Biochemist: The target is chloroplastic Protein PLASTID REDOX INSENSITIVE 2 from Mesangiospermae.

Target sequence: MPVLKAGLCCVTWISQETERFRSHLLTKLSKKDLFGDSIDEVVGICTEIFSTFLHSEYGGPGTLLVIPFIDMADTINERGLPGGPQAARTAVKWAQRHVDKDWKEWNGEDSS

Starting minibinder: SKKEKRETRRKLAKYFQYRIAKLRKSGKLSSKEARKLMRNTIRIFLLPEPDDIEEEVAQFKRELDAIAQ

Backbone model:
């Protein structure tokens, strides 16, 4: 049973942030003529890696890591799928603009 | 080989990201400063290789060493 607190339910935030990440990535990559039939698998790989990072490594503002995004590119490449670097770049751009901000908003913290 | 170069790049990226994270957690970097340094890690290790990657890595290491003191 999840613990519900104002601004502190990590499982709920991770689910919401993961869905925001997935939706953005799917939208952006759909505009590129690079992924074809592979787009759902590419987005799935990136989303799973991103969700795992939020669960296990993310510790608040300033702790967004580069390794998950390198893993996205490498995993896409290892699977023989197109566009690993392009997907990872799209993913990290969104994450840098949103993850710390969304975390602060969820926790009700104003960084002093 | 290409595979060996990717593995070396990944190991270096791990080194720098953990150093930045530790400096942030110890209070030696603000969240804004840590984000700027993490962007530099992304530029060096995720985006197309810079011409002087060895020099870029050495400079970045010196910058982090200075912050750690």
């Amino acid at each position: 049973m999840p613990v519900l607190k104002a601004g502190l339910c990590c499982v709920t935030w991770i689910s919401q942030e993961t869905e925001r990440f997935r939706s953005h990535l799917l939208t952006k990559l759909s505009k590129k003529d690079l992924f074809g039939d592979s787009i759902d698998e590419v987005v799935g790989i990136c989303t799973e890696i991103f969700s795992t990072f939020l669960h296990s490594e993310y510790g608040g503002p300033g702790t967004l890591l580069v390794i998950p995004f390198i893993d996205m590119a490498d995993t896409i490449n290892e699977r023989g799928l197109p566009g690993g670097p392009q997907a990872a770049r799209t993913a990290v751009k969104w994450a840098q603009r949103h993850v710390d901000k969304d975390w602060k908003e969820w926790n009700g913290e104003d960084s002093s | 080989s290409k595979k060996e170069k990717r593995e070396t790049r990944r190991k270096l990226a791990k080194y720098f990201q953990y150093r930045i994270a530790k400096l942030r957690k110890s209070g030696k970097l603000s969240s804004k400063e840590a984000r700027k340094l993490m962007r530099n890690t992304i530029r060096i290790f995720l985006l197309p290789e810079p011409d002087d990657i060895e020099e870029e890595v050495a400079q970045f290491k010196r910058e982090l060493d200075a912050i750690a003191q």

Structural biologist: All structures and binding outcomes here are computed, not measured.

Biochemist: Does binding survive A21N in the binder's first helix?

Structural biologist: No, it is predicted to weaken. Neither alanine nor asparagine makes steady target contact, so the effect looks indirect. The binder's Gln17 loses hold of target Ile67, and its Arg24 loses a hydrogen bond to target Pro61.

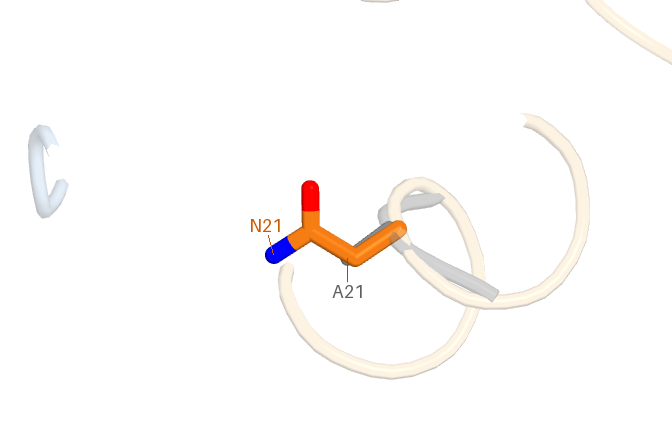
A21N, with the old side chain gray and the new orange; target residues, blue in close-ups, are too distant to appear. Only one of the repeated predictions is pictured each time, with dashes for its possible hydrogen bonds; only those that persist from model to model count as bonds in the text.

Biochemist: Is Q17S worth synthesizing for tighter binding?

Structural biologist: No, predicted binding is far worse, with no reliable pose. Gln17 lies against the target's Leu65, Val66 and Ile67, hydrogen bonding to the backbone of the last two. Serine is probably too short to reach.

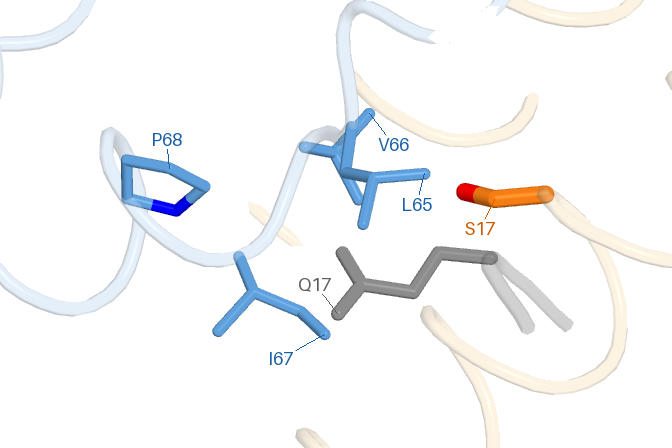
Q17S beside target Leu65, Val66, Ile67 and Pro68.

Biochemist: Imagine changing only A13Y. How would affinity compare?

Structural biologist: Predicted affinity is much lower, and the binder cannot be placed confidently. Ala13, in the first helix, grazes the target's Val66, Ile67 and Ile70, perhaps leaving no room for a ring.

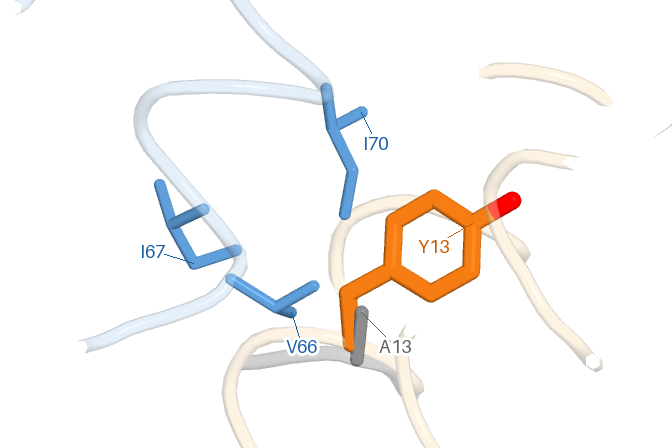
A13Y beside target Val66, Ile67 and Ile70.

Biochemist: What would you expect from M38F, R39H and L46V together, in the second helix?

Structural biologist: Weaker predicted binding. Phe38 keeps methionine's contacts with target Leu65 and Val66 and adds Leu64 and Gln96, which His39, like arginine, only brushes. Val46 retains target Ile70 and Ala88 but loses Phe69 and Val92. The binder's Arg24 hydrogen bond also goes. No single mutation can be blamed.

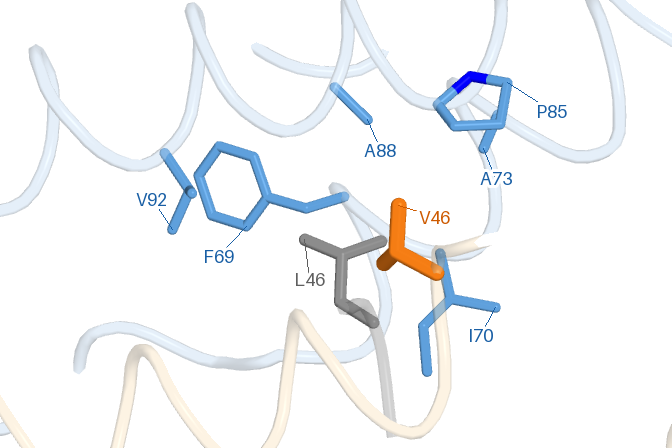
L46V among target Phe69, Ile70, Ala73, Pro85, Ala88 and Val92.

Biochemist: Does binding withstand A34P?

Structural biologist: No, it weakens in the prediction, and the pose is uncertain. Ala34 hardly meets target Gly62, but proline lacks a backbone amide hydrogen and may distort the second helix.

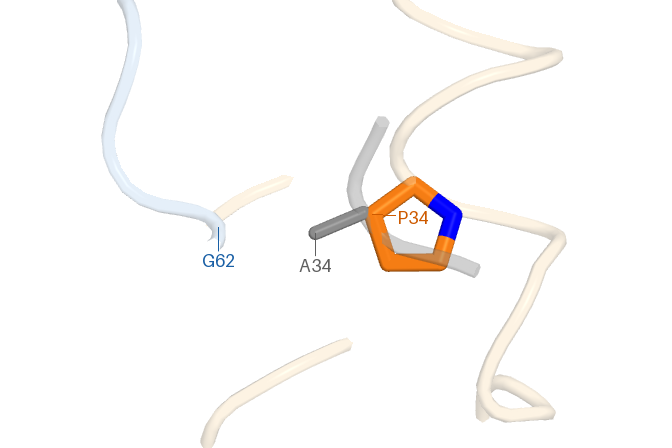
A34P near target Gly62.

Biochemist: Is A13F worth making?

Structural biologist: No, it is expected to bind far worse, with no dependable pose. Phenylalanine lacks tyrosine's hydroxyl yet fares similarly, suggesting that bulk is the trouble beside target Val66, Ile67 and Ile70.

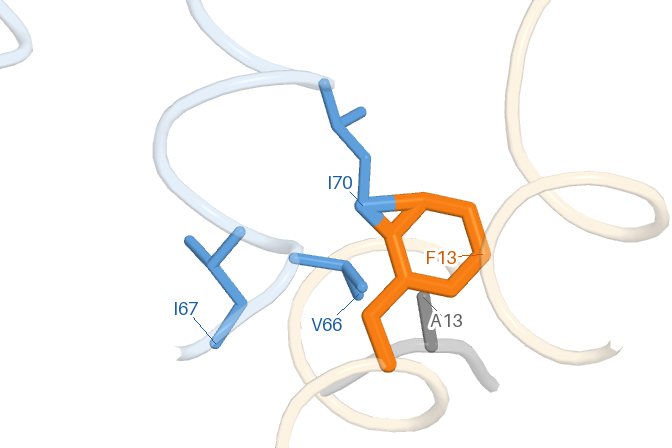
A13F beside target Val66, Ile67 and Ile70.

Biochemist: How would a T41S mutant compare with the running best?

Structural biologist: Much lower computed affinity, and no convincing pose. Thr41, in the second helix, rests on target Val66. Serine keeps the hydroxyl but drops the methyl, which probably supplies that hydrophobic contact.

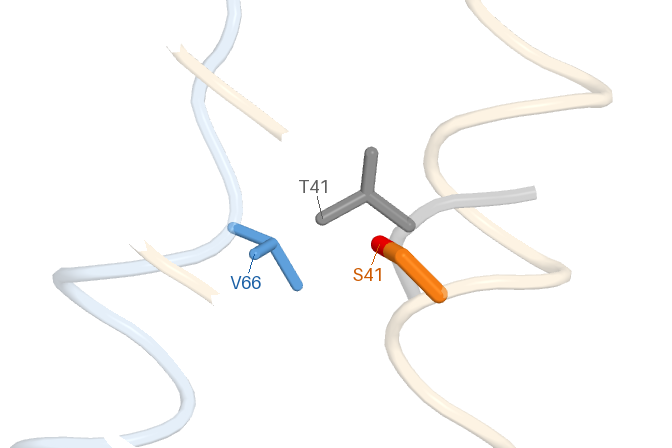
T41S beside target Val66.

Biochemist: What should S31E do to binding, if anything?

Structural biologist: Strengthen it greatly, by prediction, so it becomes the running best. Ser31, in the second helix, skims target Pro61 and Gly62. The longer glutamate settles against Pro61 and forms a salt bridge with target Lys104, plausibly outweighing repulsion from target Asp100.

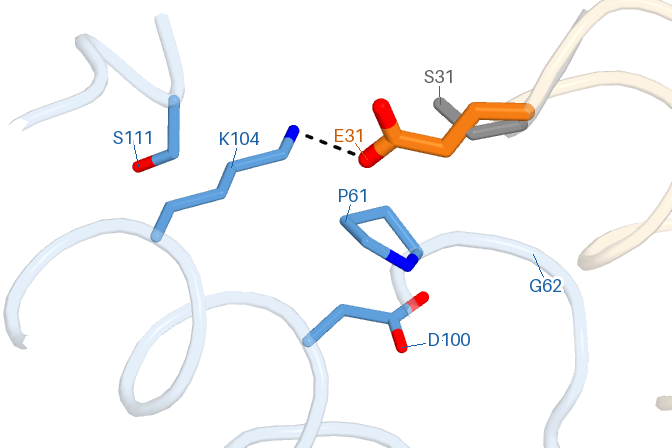
S31E with target Pro61, Gly62, Asp100, Lys104 and Ser111.

Biochemist: Does binding survive adding L47E?

Structural biologist: No, predicted binding falls sharply. Leucine and glutamate at this loop position both lean on target Arg89, but despite the opposite charges, no salt bridge appears. Leucine may better suit arginine's hydrocarbon stem.

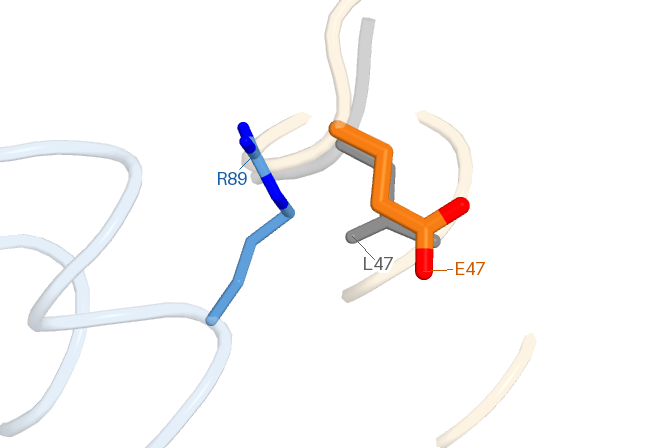
L47E beside target Arg89.

Biochemist: Is a mutant combining Y18K, K32P and F45D worth synthesizing?

Structural biologist: No, it is modelled as far worse. Lys18 brushes target Glu57 and Leu65, where tyrosine has no steady contact. Pro32 and Asp45 give up light contacts with target Ser112 and Ile70, respectively. The binder gains contacts around target Thr63, but its Met38 and Thr41 leave target Val66. That loss may matter, though the mutations cannot be separated.

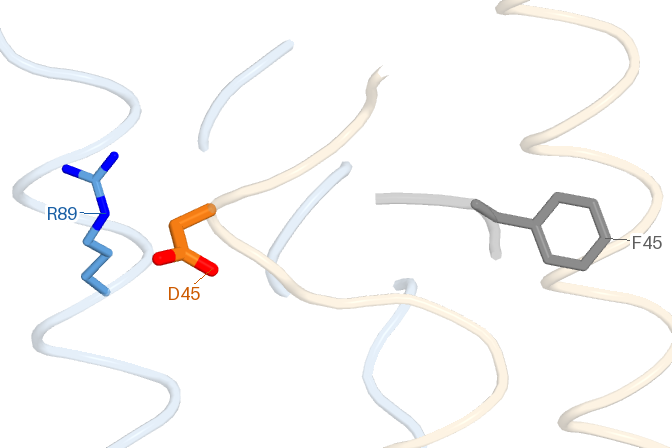
F45D near target Arg89, with the old binder laid onto the new pose.

Biochemist: Suppose the only difference from the running best is K14R?

Structural biologist: Predicted affinity is far lower. Both side chains, in the first helix, lie against target Ile67, while the binder's Met38 loses target Val66. Arginine's broader tip might disturb the fit, but the contacts hardly explain so large a drop.

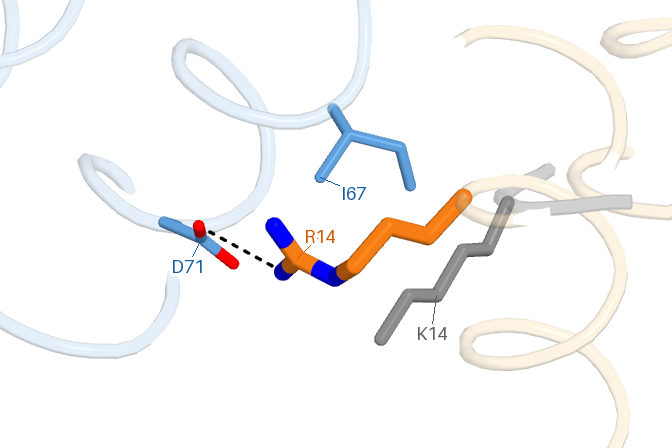
K14R near target Ile67 and Asp71.

Biochemist: What do you expect of K2R, R35N and L46T together?

Structural biologist: Stronger predicted binding, and all three carry forward. Position 2 has no steady contact either way. Asn35 trades arginine's salt bridge with target Asp100 for packing and a backbone hydrogen bond with target Gln96. Thr46 leaves leucine's site among target Phe69, Ile70, Ala88 and Val92 for Ala73 and Pro85.

The pose shifts. The binder's Arg6 pairs with target Glu78, its Arg39 hydrogen bonds to Gln96, and its Ile42 reaches Phe69. Its Gln17 comes off target Ile67, and its Arg24 and Glu31 off Pro61. The new seating may explain the gain, but no mutation earns the credit alone.

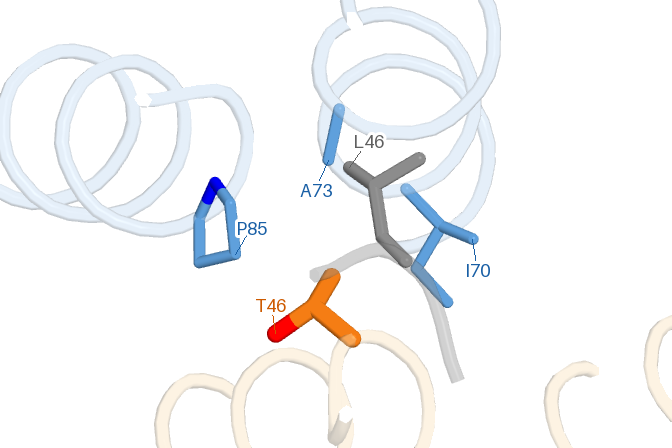
L46T near target Ile70, Ala73 and Pro85, with the old binder laid onto the new pose.

Biochemist: Does binding stay intact with F45Y?

Structural biologist: Yes, it is predicted to be about the same. Phe45, in the second helix, now sits on target Ile70. Tyrosine keeps that and hydrogen bonds to target Asp74, while the binder's Thr46 bonds to target Arg89. These bonds may merely replace ones to water. The running best keeps phenylalanine.

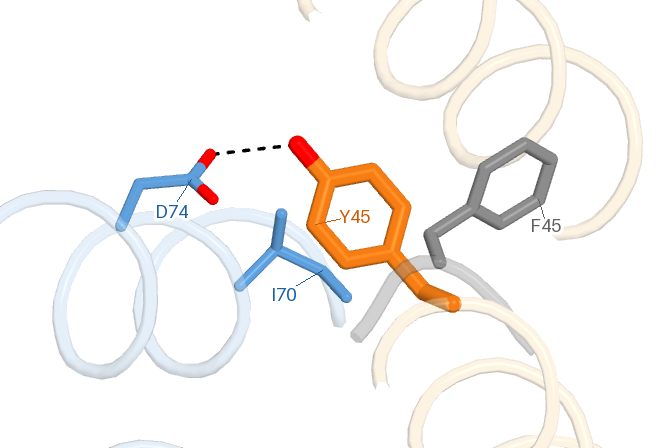
F45Y beside target Ile70 and Asp74.

Biochemist: Is F45R worth making?

Structural biologist: No, computed binding is far worse. Arginine still meets target Ile70, but the pose moves. The binder's Tyr18 gains target Glu57 and Leu65, while its Arg6 loses the Glu78 salt bridge, its Gln17 loses Leu65, and its Asn35 loses the Gln96 hydrogen bond. An uncharged ring seems to suit this hydrophobic spot better.

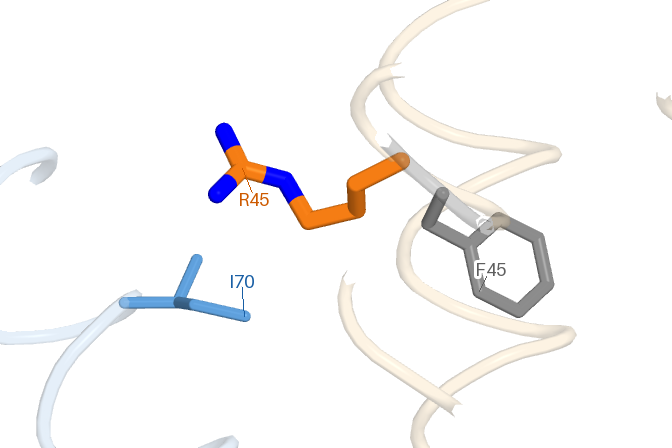
F45R beside target Ile70, with the old binder laid onto the new pose.

Biochemist: Imagine A21N on the present running best. How would affinity compare?

Structural biologist: Predicted affinity is higher, so Asn21 is kept. Neither residue makes steady target contact, which leaves the gain unexplained. The contacts this mutation costs the starting design are already gone here, which might be why it does no harm.

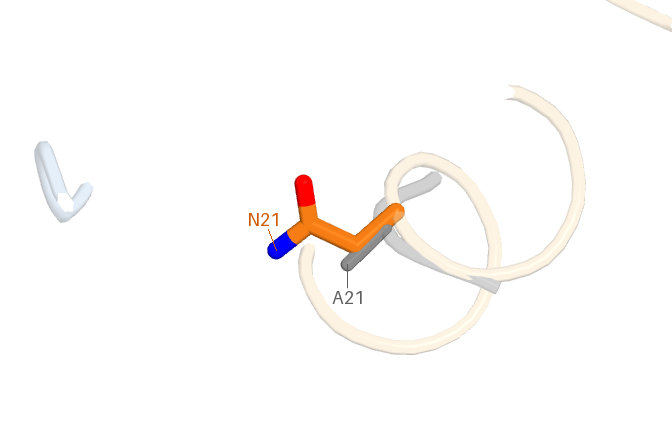
A21N, with no target residue near enough to draw.

Biochemist: What would E31D do to binding?

Structural biologist: Probably nothing, the predictions say, so glutamate stays. By now Glu31 shows no steady salt bridge with target Lys104, only proximity to the like-charged Asp100. The shorter aspartate avoids that but gains no steady partner.

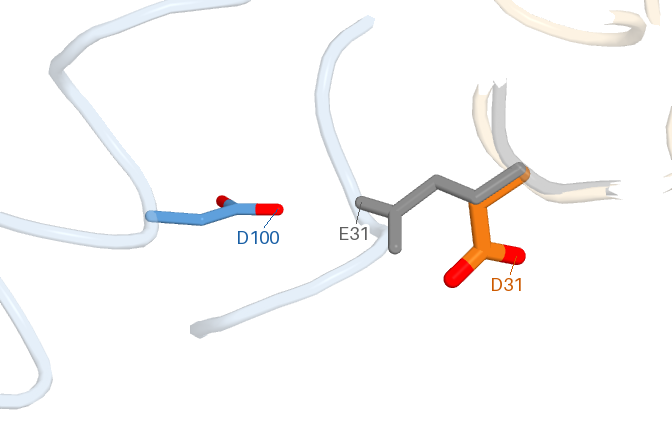
E31D near target Asp100.

Biochemist: Which design is best overall?

Structural biologist: The one carrying K2R, A21N, S31E, R35N and L46T. Its modelled interface is confident, and it is predicted to bind far better than the start.

Final sequence: SRKEKRETRRKLAKYFQYRINKLRKSGKLSEKEANKLMRNTIRIFTLPEPDDIEEEVAQFKRELDAIAQ

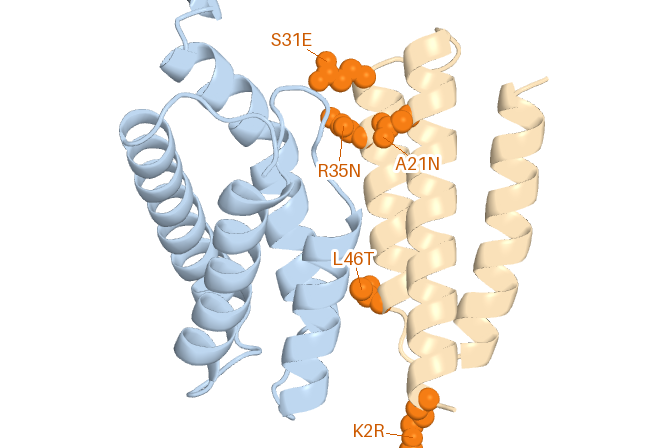
The final complex, with the target pale blue, the binder pale orange and side chains that differ from the start as orange spheres.

Biochemist: What does this target want from a binder?

Structural biologist: The predictions favor close coverage of its hydrophobic patch at Leu65, Val66, Ile67, Phe69, Ile70 and Val92. On the binder, that means Gln17 long enough to reach the target backbone, Thr41 with its methyl, hydrophobic Met38 and Ile42, a small residue at 13, lysine at 14 and an aromatic ring at 45.

Around the patch, the binder's Arg6 and Arg10 pair with target Asp71, Asp74 and Glu78, its Asn35 and Arg39 hydrogen bond to Gln96, and its Thr46 meets Ala73 and Pro85. Either acidic residue serves at 31.

The predictions disfavor rings at 13, serine at 17 or 41, proline at 34, arginine at 14 or 45, and glutamate at 47. They also favor judging each mutation in its current background, since an effect can reverse, as at position 21.